The target is a FAS1-like dehydratase domain-containing protein from a Chloroflexota bacterium, and the sequence used may cover only one domain of it. The binder is a 75-residue minibinder.

Target sequence: MTAEPDFHDLARGDEFLLPSFSFDASSIRAYLDATGEPVERWDGVVPPIAAGALALGALMERVPLPGGALHAGQEFEFLRAIAPGESLETLVRVAQRSERRGTLLLALEVELRSSSDGETVLRGRSTVAAPAGEAAS

Starting binder sequence: MKIKLNFLIPLDPNAKYIAGSIRIDGDTAKVIFILRKKDKKTGKNIYIPIIAELEYDKEKGEYVQKKLYIYTKIR

The predicted pose of the binder on its target:
Amino acid sequence: MTAEPDFHDLARGDEFLLPSFSFDASSIRAYLDATGEPVERWDGVVPPIAAGALALGALMERVPLPGGALHAGQEFEFLRAIAPGESLETLVRVAQRSERRGTLLLALEVELRSSSDGETVLRGRSTVAAPAGEAAS
Amino acid sequence: MKIKLNFLIPLDPNAKYIAGSIRIDGDTAKVIFILRKKDKKTGKNIYIPIIAELEYDKEKGEYVQKKLYIYTKIR
Repeated sequence: MTAEPDFHDLARGDEFLLPSFSFDASSIRAYLDATGEPVERWDGVVPPIAAGALALGALMERVPLPGGALHAGQEFEFLRAIAPGESLETLVRVAQRSERRGTLLLALEVELRSSSDGETVLRGRSTVAAPAGEAAS
Repeated sequence: MKIKLNFLIPLDPNAKYIAGSIRIDGDTAKVIFILRKKDKKTGKNIYIPIIAELEYDKEKGEYVQKKLYIYTKIR
């Protein structure tokens, strides 16, 4: 049935995968040129925060946020360098869901895992606040 | 390496983070995210830089946000 989970239906413990992605050397170069970062700083590796940003973008595409949502917090832990062309799979887990006074707080954890060795290369935690329940379901 | 950001960034249903960069200089760091939104009046994409200045906290072992700028320049 539905391919997209509704934001207000997310429950603690829910897990889902985002499509795999990778950066080859030419894509890294194009990204650095577009963002203005010094090429020599990241030559030969994927910029770690770029991988994090793309994972968040993919999450936002998969789970559209309701009107009034706020990105309230973001943590990243960079565990190792990511090689050009390394295929990354993003696992998303709903770590926390709580509601108080009409405000829903949701914590979403992400792990980027390498297909080459199964190791986690990046962990993230996003905290989102939104109006509770009114527009969804 | 760990970074921790605290902010209140409004997200529209059409909003998407599309880019990010970090520049580390010793105990300080600057993180930049680009948020893409859709202008409701014109239908065109709007690109909003979000810039965080961080300092390393030795007790926590992480870069912690000290300043945040949401760049809403007209034009």

The site on the target combines a strand running from Leu70 to Phe78, a helical surface that includes Tyr31, Ile49, Ala53, Leu56, Met60 and Glu61, and nearby loops. The first strand of the starting binder and the loop after it pair with the target strand through backbone hydrogen bonds, while the binder's second strand lies across the helices.

Binding was never measured; every structure and effect described here is a computed prediction. Each mutant is built on and compared with the incumbent, the best design up to that point.

## Mutant 1: L11Y

Predicted binding worsens with L11Y. Leu11, in the binder loop, rests against target Met60, Leu65 and His71 and forms a backbone hydrogen bond with Ala69. Tyrosine keeps that bond and the Met60 and Leu65 contacts, but trades side-chain contact with His71 for Ala69. Binder Phe7 also picks up target Gln74. The longer, flatter side chain probably fits this largely nonpolar corner less well, and Leu11 stays.

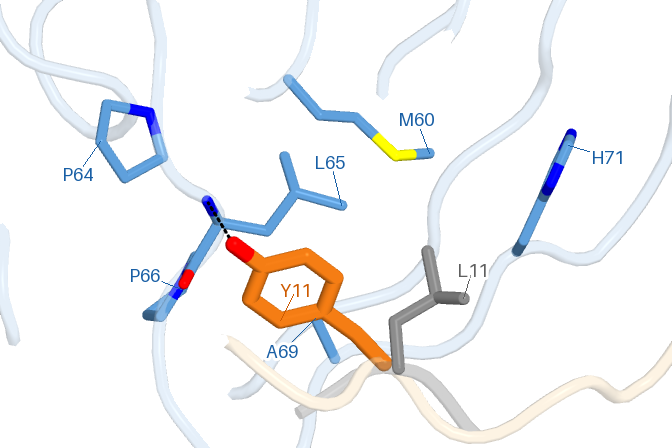
L11Y near target Met60, Leu65, Ala69 and His71, with the old side chain in gray, the new one in orange and target residues in blue. Each close-up shows one of several predicted models, with close polar atoms joined by dashes; the text goes by what most predictions agree on, which may be fewer bonds.

## Mutant 2: Y17L

Applied to the incumbent, Y17L strongly disfavors predicted binding. Tyr17, on the binder's second strand, lies against target Leu56, Met60 and His71 and hydrogen-bonds to His71. With leucine, the complex cannot be modelled reliably, so no new contacts can be described. Leucine is shorter and has neither a ring nor a hydroxyl, and the loss of either could matter. The swap is dropped.

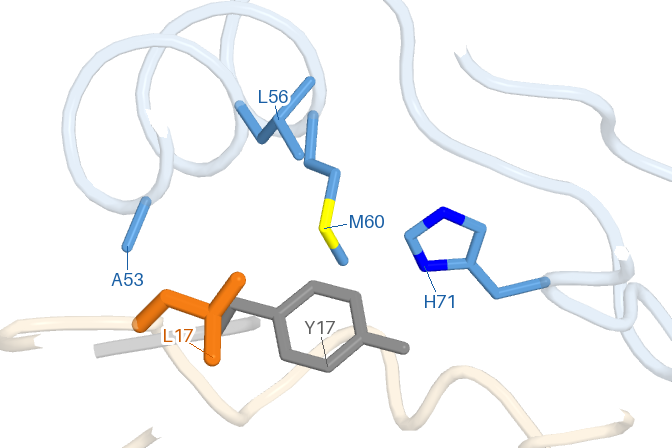
Y17L with target Ala53, Leu56, Met60 and His71.

## Mutant 3: M1H

The computed affinity of the M1H mutant comes out behind the incumbent's. Met1 begins the binder's first strand and meets target Phe78 through both a backbone hydrogen bond and its side chain. Histidine preserves the bond but gives up the side-chain contact, while binder Phe7 gains target Gln74. A rigid ring may sit awkwardly at this end of the strand, though these contacts do not establish the cause. Met1 remains for the next mutant.

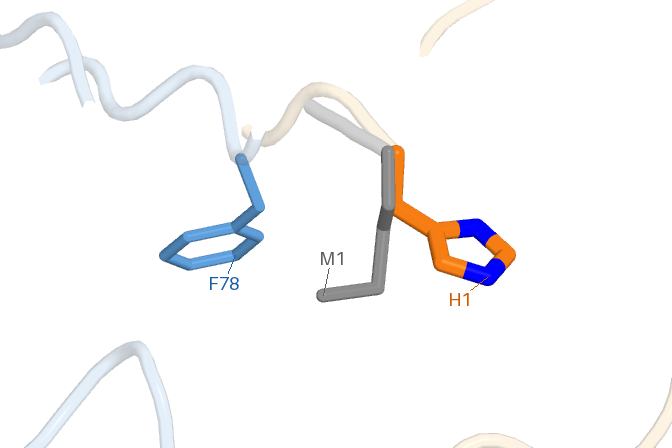
M1H beside target Phe78.

## Mutant 4: I24D

I24D neither helps nor hurts predicted binding. Binder Ile24, on the second strand, hydrogen-bonds through its backbone to target Arg41. An aspartate could in principle pair with that positive charge, but Asp24 only grazes Arg41, forms no salt bridge and loses the hydrogen bond. This suggests that the original bond contributes little. The incumbent is unchanged.

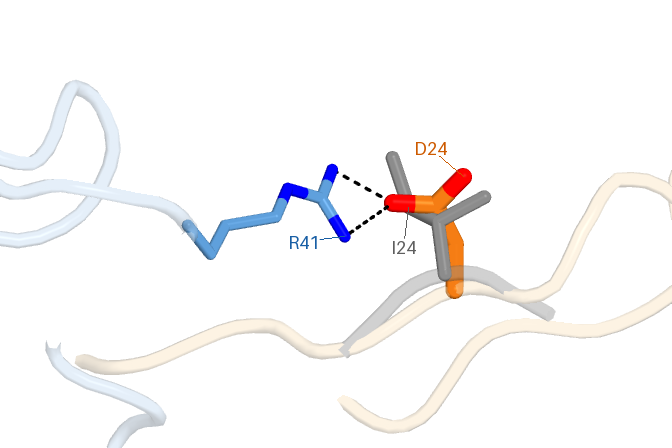
I24D beside target Arg41.

## Mutant 5: I3Y

Following I3Y, the target is expected to be bound far more weakly than by the incumbent. Binder Ile3 forms a backbone hydrogen bond with target Phe76 and nestles against Phe76 and Phe78. The tyrosine mutant yields no trustworthy arrangement of the two chains. A compact, branched side chain suits a strand, and a large ring may crowd the two phenylalanines enough to disturb the pairing. Ile3 is retained.

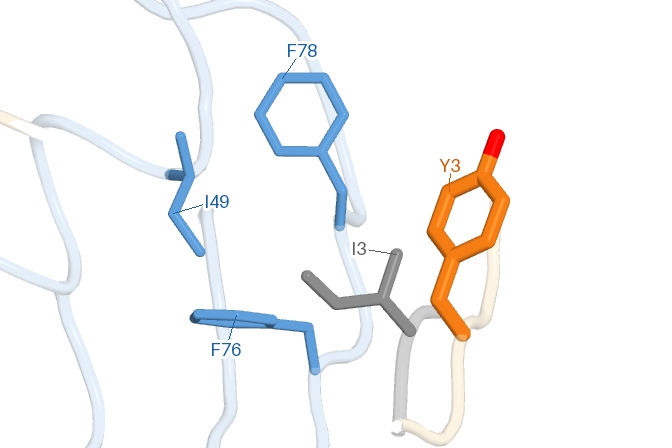
I3Y among target Ile49, Phe76 and Phe78.

## Mutant 6: M1Y

Modelled binding worsens with M1Y. Like methionine, binder Tyr1 makes both the backbone hydrogen bond and a side-chain contact with target Phe78, but neighboring binder Lys2 loses touch with target Glu77. Histidine and tyrosine thus both fare poorly, whether or not they reach the Phe78 ring, which suggests that this position accommodates rings badly. The swap is not kept.

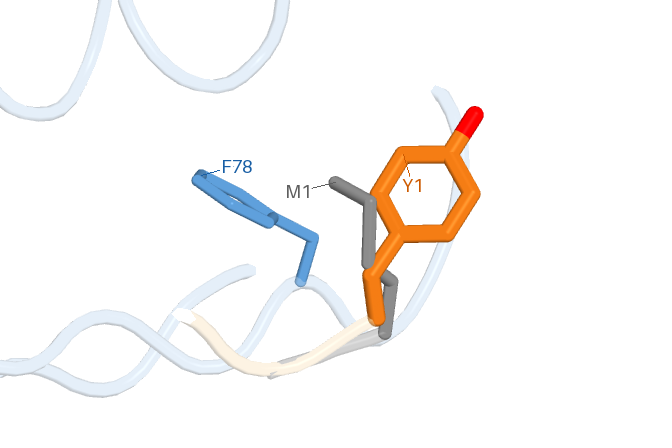
M1Y beside target Phe78.

## Mutant 7: M1Q

Applied to the incumbent, M1Q favors predicted binding. Binder Gln1 keeps the backbone hydrogen bond to target Phe78 and gives up methionine's side-chain contact. Elsewhere, binder Phe7 gains target Gln74, and binder Lys16 settles against target Met60 and Glu61. Binder Ile3 loses side-chain contact with target Phe76, and binder Phe33 draws away from target Ile49 and Ala53.

These mixed changes offer no simple explanation, particularly as the Phe7 contact also appears with L11Y and M1H. Glutamine is flexible and unbranched like methionine but more polar, which may suit a chain end. M1Q becomes the incumbent.

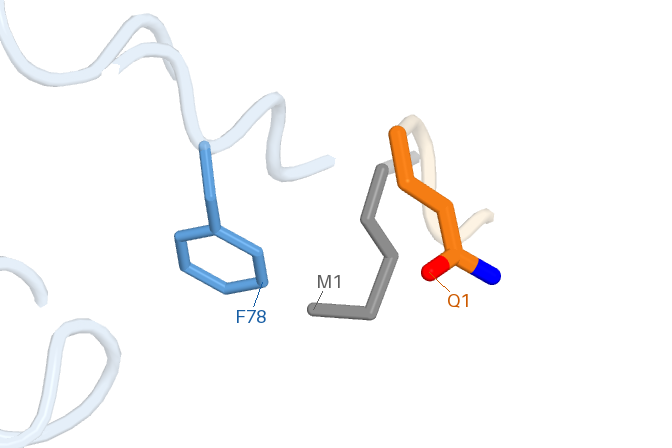
M1Q beside target Phe78.

## Mutant 8: L5M+N6L+Y17M

The predicted affinity of L5M+N6L+Y17M comes out far behind the incumbent's. In the incumbent, binder Leu5 pairs its backbone with target Gln74 and touches it with its side chain, Asn6 only brushes target Ala72, and Tyr17 engages target Leu56, Met60 and His71. The mutant cannot be placed on the target with confidence. Removal of Tyr17 is a reasonable suspect given Y17L, but this mutant cannot separate the three swaps. None is carried forward.

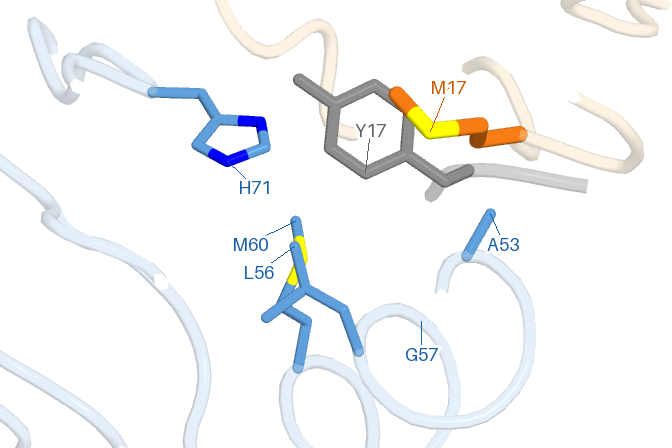
The Y17M swap with target Ala53, Leu56, Gly57, Met60 and His71.

## Mutant 9: K16R+I22L+K73F

K16R+I22L+K73F helps computed binding. On the binder's second strand, Arg16 preserves lysine's salt bridge to target Glu61 and its contacts with Met60 and Glu61, but no longer touches Gly57. Binder Leu22 meets target Ile49 as isoleucine did. Binder position 73, on the fifth strand, has no lasting contact with the target as either lysine or phenylalanine.

Binder Phe33 regains target Ala53, while binder Leu5 and Pro10 lose side-chain contact with target Gln74 and Leu70, respectively. Arginine's broad charged group may pair well with glutamate, but no single swap can be credited. All three join M1Q in the new incumbent.

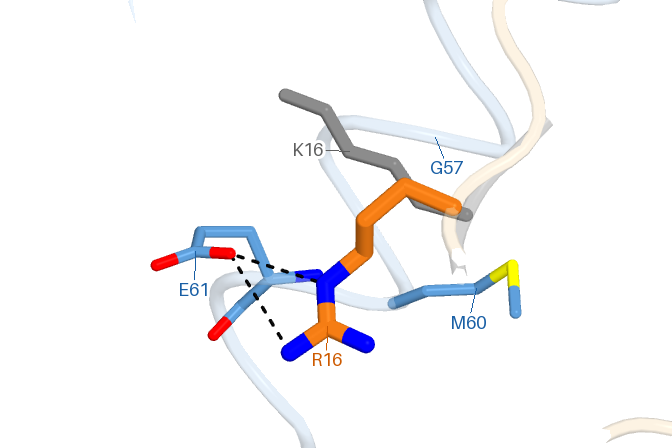
The K16R swap with target Gly57, Met60 and Glu61.

## Mutant 10: R16Q+I18M+S21N

Following R16Q+I18M+S21N, the target is predicted to be bound much less well than by the incumbent. All three swaps lie on the binder's second strand. In the incumbent, Arg16 forms the salt bridge to target Glu61, Ile18 makes only glancing contact with target Leu54, and Ser21 touches and hydrogen-bonds to target Glu37.

No dependable complex emerges for the mutant. Neutral glutamine cannot form a salt bridge, and asparagine may not reproduce serine's short hydrogen bond, but their shares of the loss are unknown. The set is discarded.

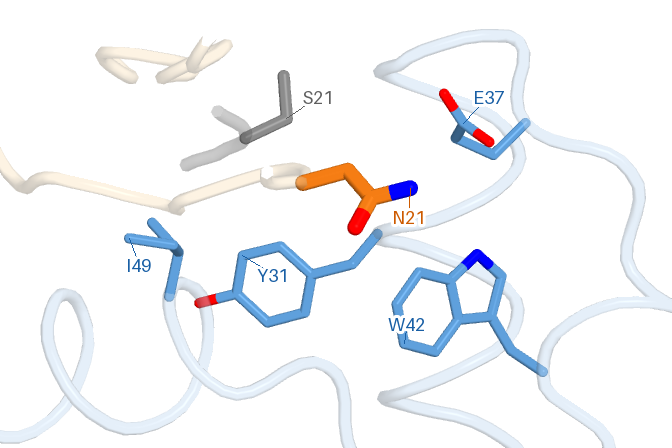
The S21N swap with target Tyr31, Glu37, Trp42 and Ile49.

## Mutant 11: K2R

Predicted binding worsens with K2R. Binder Lys2 lies against target Glu77 across the paired strands, and arginine keeps both that contact and the positive charge. Neither forms a salt bridge there, and the contacts do not explain the decline. Lys2 stays.

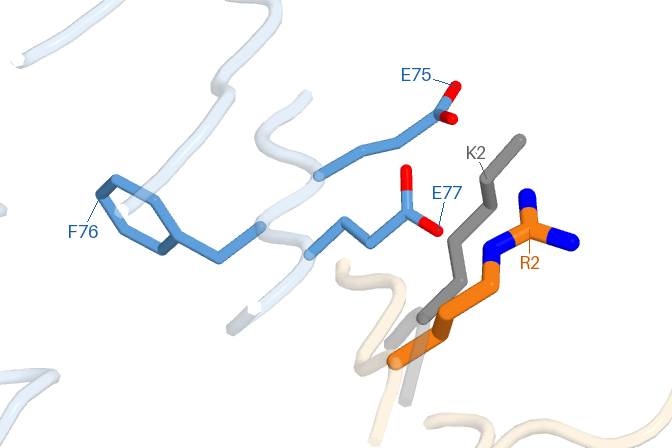
K2R alongside target Glu75, Phe76 and Glu77.

## Mutant 12: L5Q

Applied to the incumbent, L5Q strongly disfavors modelled binding. Binder position 5 keeps its backbone hydrogen bond to target Gln74, and binder Pro10 and Leu11 even gain contact with target Leu70. The contacts therefore do not account for the loss. One possibility is that leucine's nonpolar side chain helps hold the binder's first strand in place, a role that a polar amide would fill poorly. Leu5 is retained.

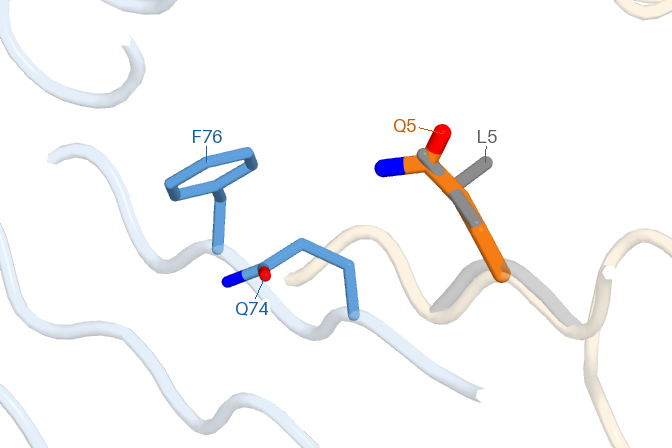
L5Q near target Gln74 and Phe76.

## Mutant 13: Y17M

The computed affinity of the Y17M mutant comes out far behind the incumbent's. As with leucine, replacing binder Tyr17 leaves the position of the binder uncertain. Methionine is nonpolar and flexible, but it offers no flat ring to target Leu56 and Met60 and no hydroxyl to His71. This swap alone could account for the result of mutant 8, although that does not clear L5M or N6L. Tyr17 stays.

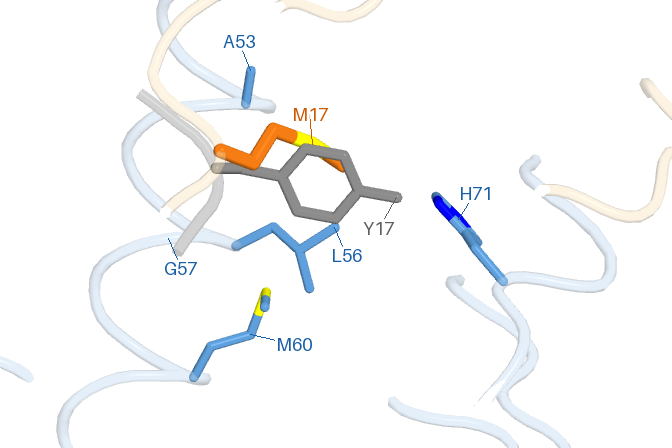
Y17M on its own, with target Ala53, Leu56, Gly57, Met60 and His71.

## Mutant 14: R16Y

R16Y greatly hurts predicted binding. Binder Tyr16 still lies against target Met60 and Glu61, but the salt bridge to Glu61 disappears. A new contact between binder Ser21 and target Tyr31 does not compensate. Since the neighbors at position 16 are preserved, the missing charge is the likeliest cause, a reading consistent with R16Q in mutant 10. Arg16 is kept.

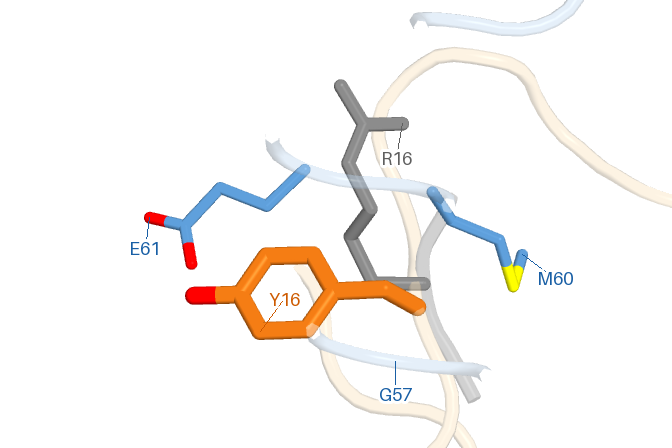
R16Y with target Gly57, Met60 and Glu61.

## Mutant 15: N6F+P10Q+G20I

Following N6F+P10Q+G20I, the target is expected to be bound about as well as by the incumbent. Binder Phe6, like asparagine, only skims target Ala72, while Gln10 in the binder loop makes firmer contact with target Leu70 than proline does. Binder Ile20 keeps glycine's backbone hydrogen bond to target Tyr31 and adds nonpolar contacts with Ile49 and Ala53.

Binder Leu22 also reaches target Phe78, but binder Pro13 loses target Gly67 and binder Phe33 loses target Ala53. Gains and losses may cancel, with Ile20 perhaps just taking over from Phe33. The incumbent stands.

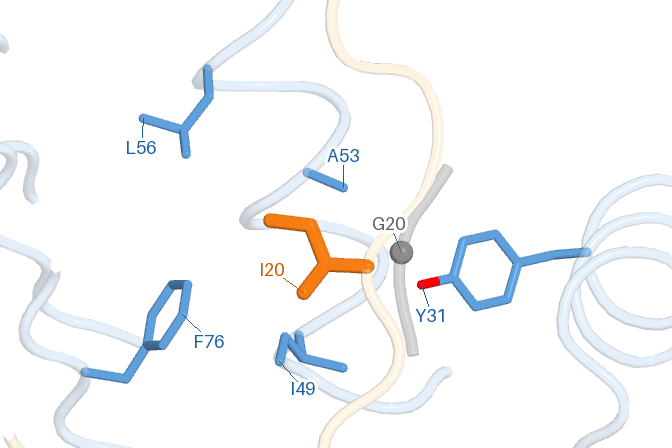
The G20I swap with target Tyr31, Ile49, Ala53, Leu56 and Phe76.

## Mutant 16: L5I+A19S+L22I

Modelled binding worsens sharply with L5I+A19S+L22I. Binder Ile5 keeps the backbone bond to target Gln74, and Ile22, a return to the starting residue, still meets target Ile49. Binder Ala19 sits against target Tyr31, whereas serine only grazes Tyr31 and Ala53.

Binder Ser21 loses its hydrogen bond to target Glu37, and binder Phe7 loses side-chain contact with target Ala72. Binder Pro10 and Phe33 gain target Leu70 and Ile49, respectively. A hydroxyl may suit the Tyr31 surface less than a methyl group does, and position 5 may be sensitive to shape, but neither effect is isolated. The swaps are dropped.

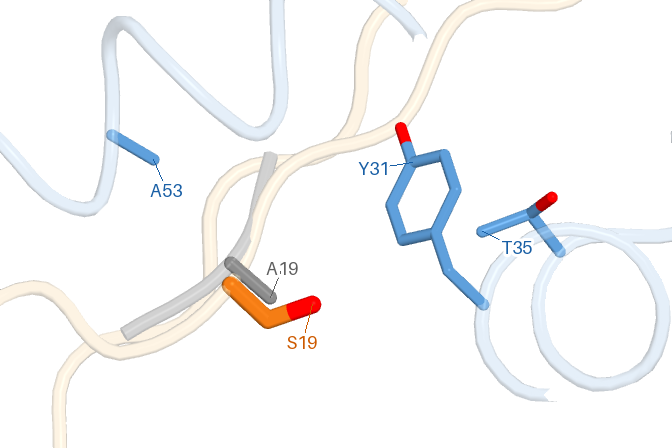
The A19S swap with target Tyr31, Thr35 and Ala53.

## Mutant 17: Y17R

Applied to the incumbent, Y17R strongly disfavors predicted binding. Binder Arg17 still touches and hydrogen-bonds to target His71, but loses tyrosine's contacts with Leu56 and Met60. Binder Arg16 also leaves Met60, while binder Leu5 gains target Gln74 and binder Leu11 gains target Ala69 and Leu70.

Arginine supplies a hydrogen bond without the nonpolar cover, whereas leucine and methionine are nonpolar but cannot match the bond. Together, these mutants suggest that the site needs both features, as tyrosine provides. Tyr17 is retained.

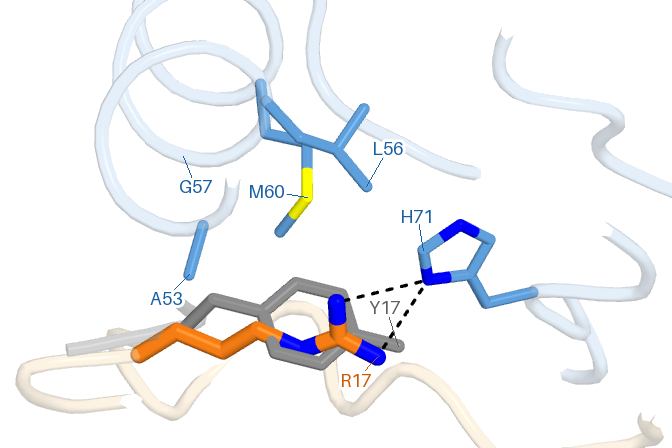
Y17R with target Ala53, Leu56, Gly57, Met60 and His71.

## Final design

The best design is mutant 9, which carries M1Q+K16R+I22L+K73F relative to the start. It is predicted to bind far better than the starting design, and its interface is modelled with confidence. That interface also includes a salt bridge from binder Arg23 to target Glu37, although Arg23 lies close to the like charge of target Arg41.

Final binder sequence: QKIKLNFLIPLDPNARYIAGSLRIDGDTAKVIFILRKKDKKTGKNIYIPIIAELEYDKEKGEYVQKKLYIYTFIR

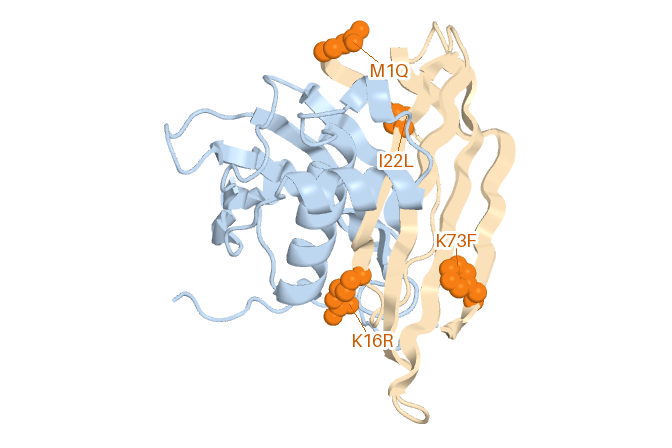
The whole final complex, with the target in pale blue, the binder in pale orange and the side chains that differ from the start as orange spheres.

## What the predictions favor

The predictions favor a binder that pairs its backbone with the target from Ala69 to Phe78, here through binder positions 1, 3, 5, 7, 9 and 11. Along this stretch they prefer flexible, polar glutamine at position 1, lysine at 2, compact isoleucine at 3 and leucine at 5 and 11. Rings at positions 1, 3 and 11, arginine at 2 and glutamine at 5 are best avoided, even where the backbone bonds survive.

On the helical surface, the clearest preference is for tyrosine at binder position 17, covering target Leu56 and Met60 while hydrogen-bonding to His71. Leucine, methionine and arginine are all strongly disfavored there. Binder position 16 appears to need a positive charge opposite target Glu61.

The best design also places binder Ala19 against target Tyr31, Ser21 against Glu37 and Leu22 against Ile49, though these positions are only tested in combination. Binder position 24 tolerates aspartate, and positions 6, 10 and 20 tolerate the swaps made together, without a predicted gain. Overall, the predictions favor preserving the strand pairing, the tyrosine and the charge pair over simply adding contacts.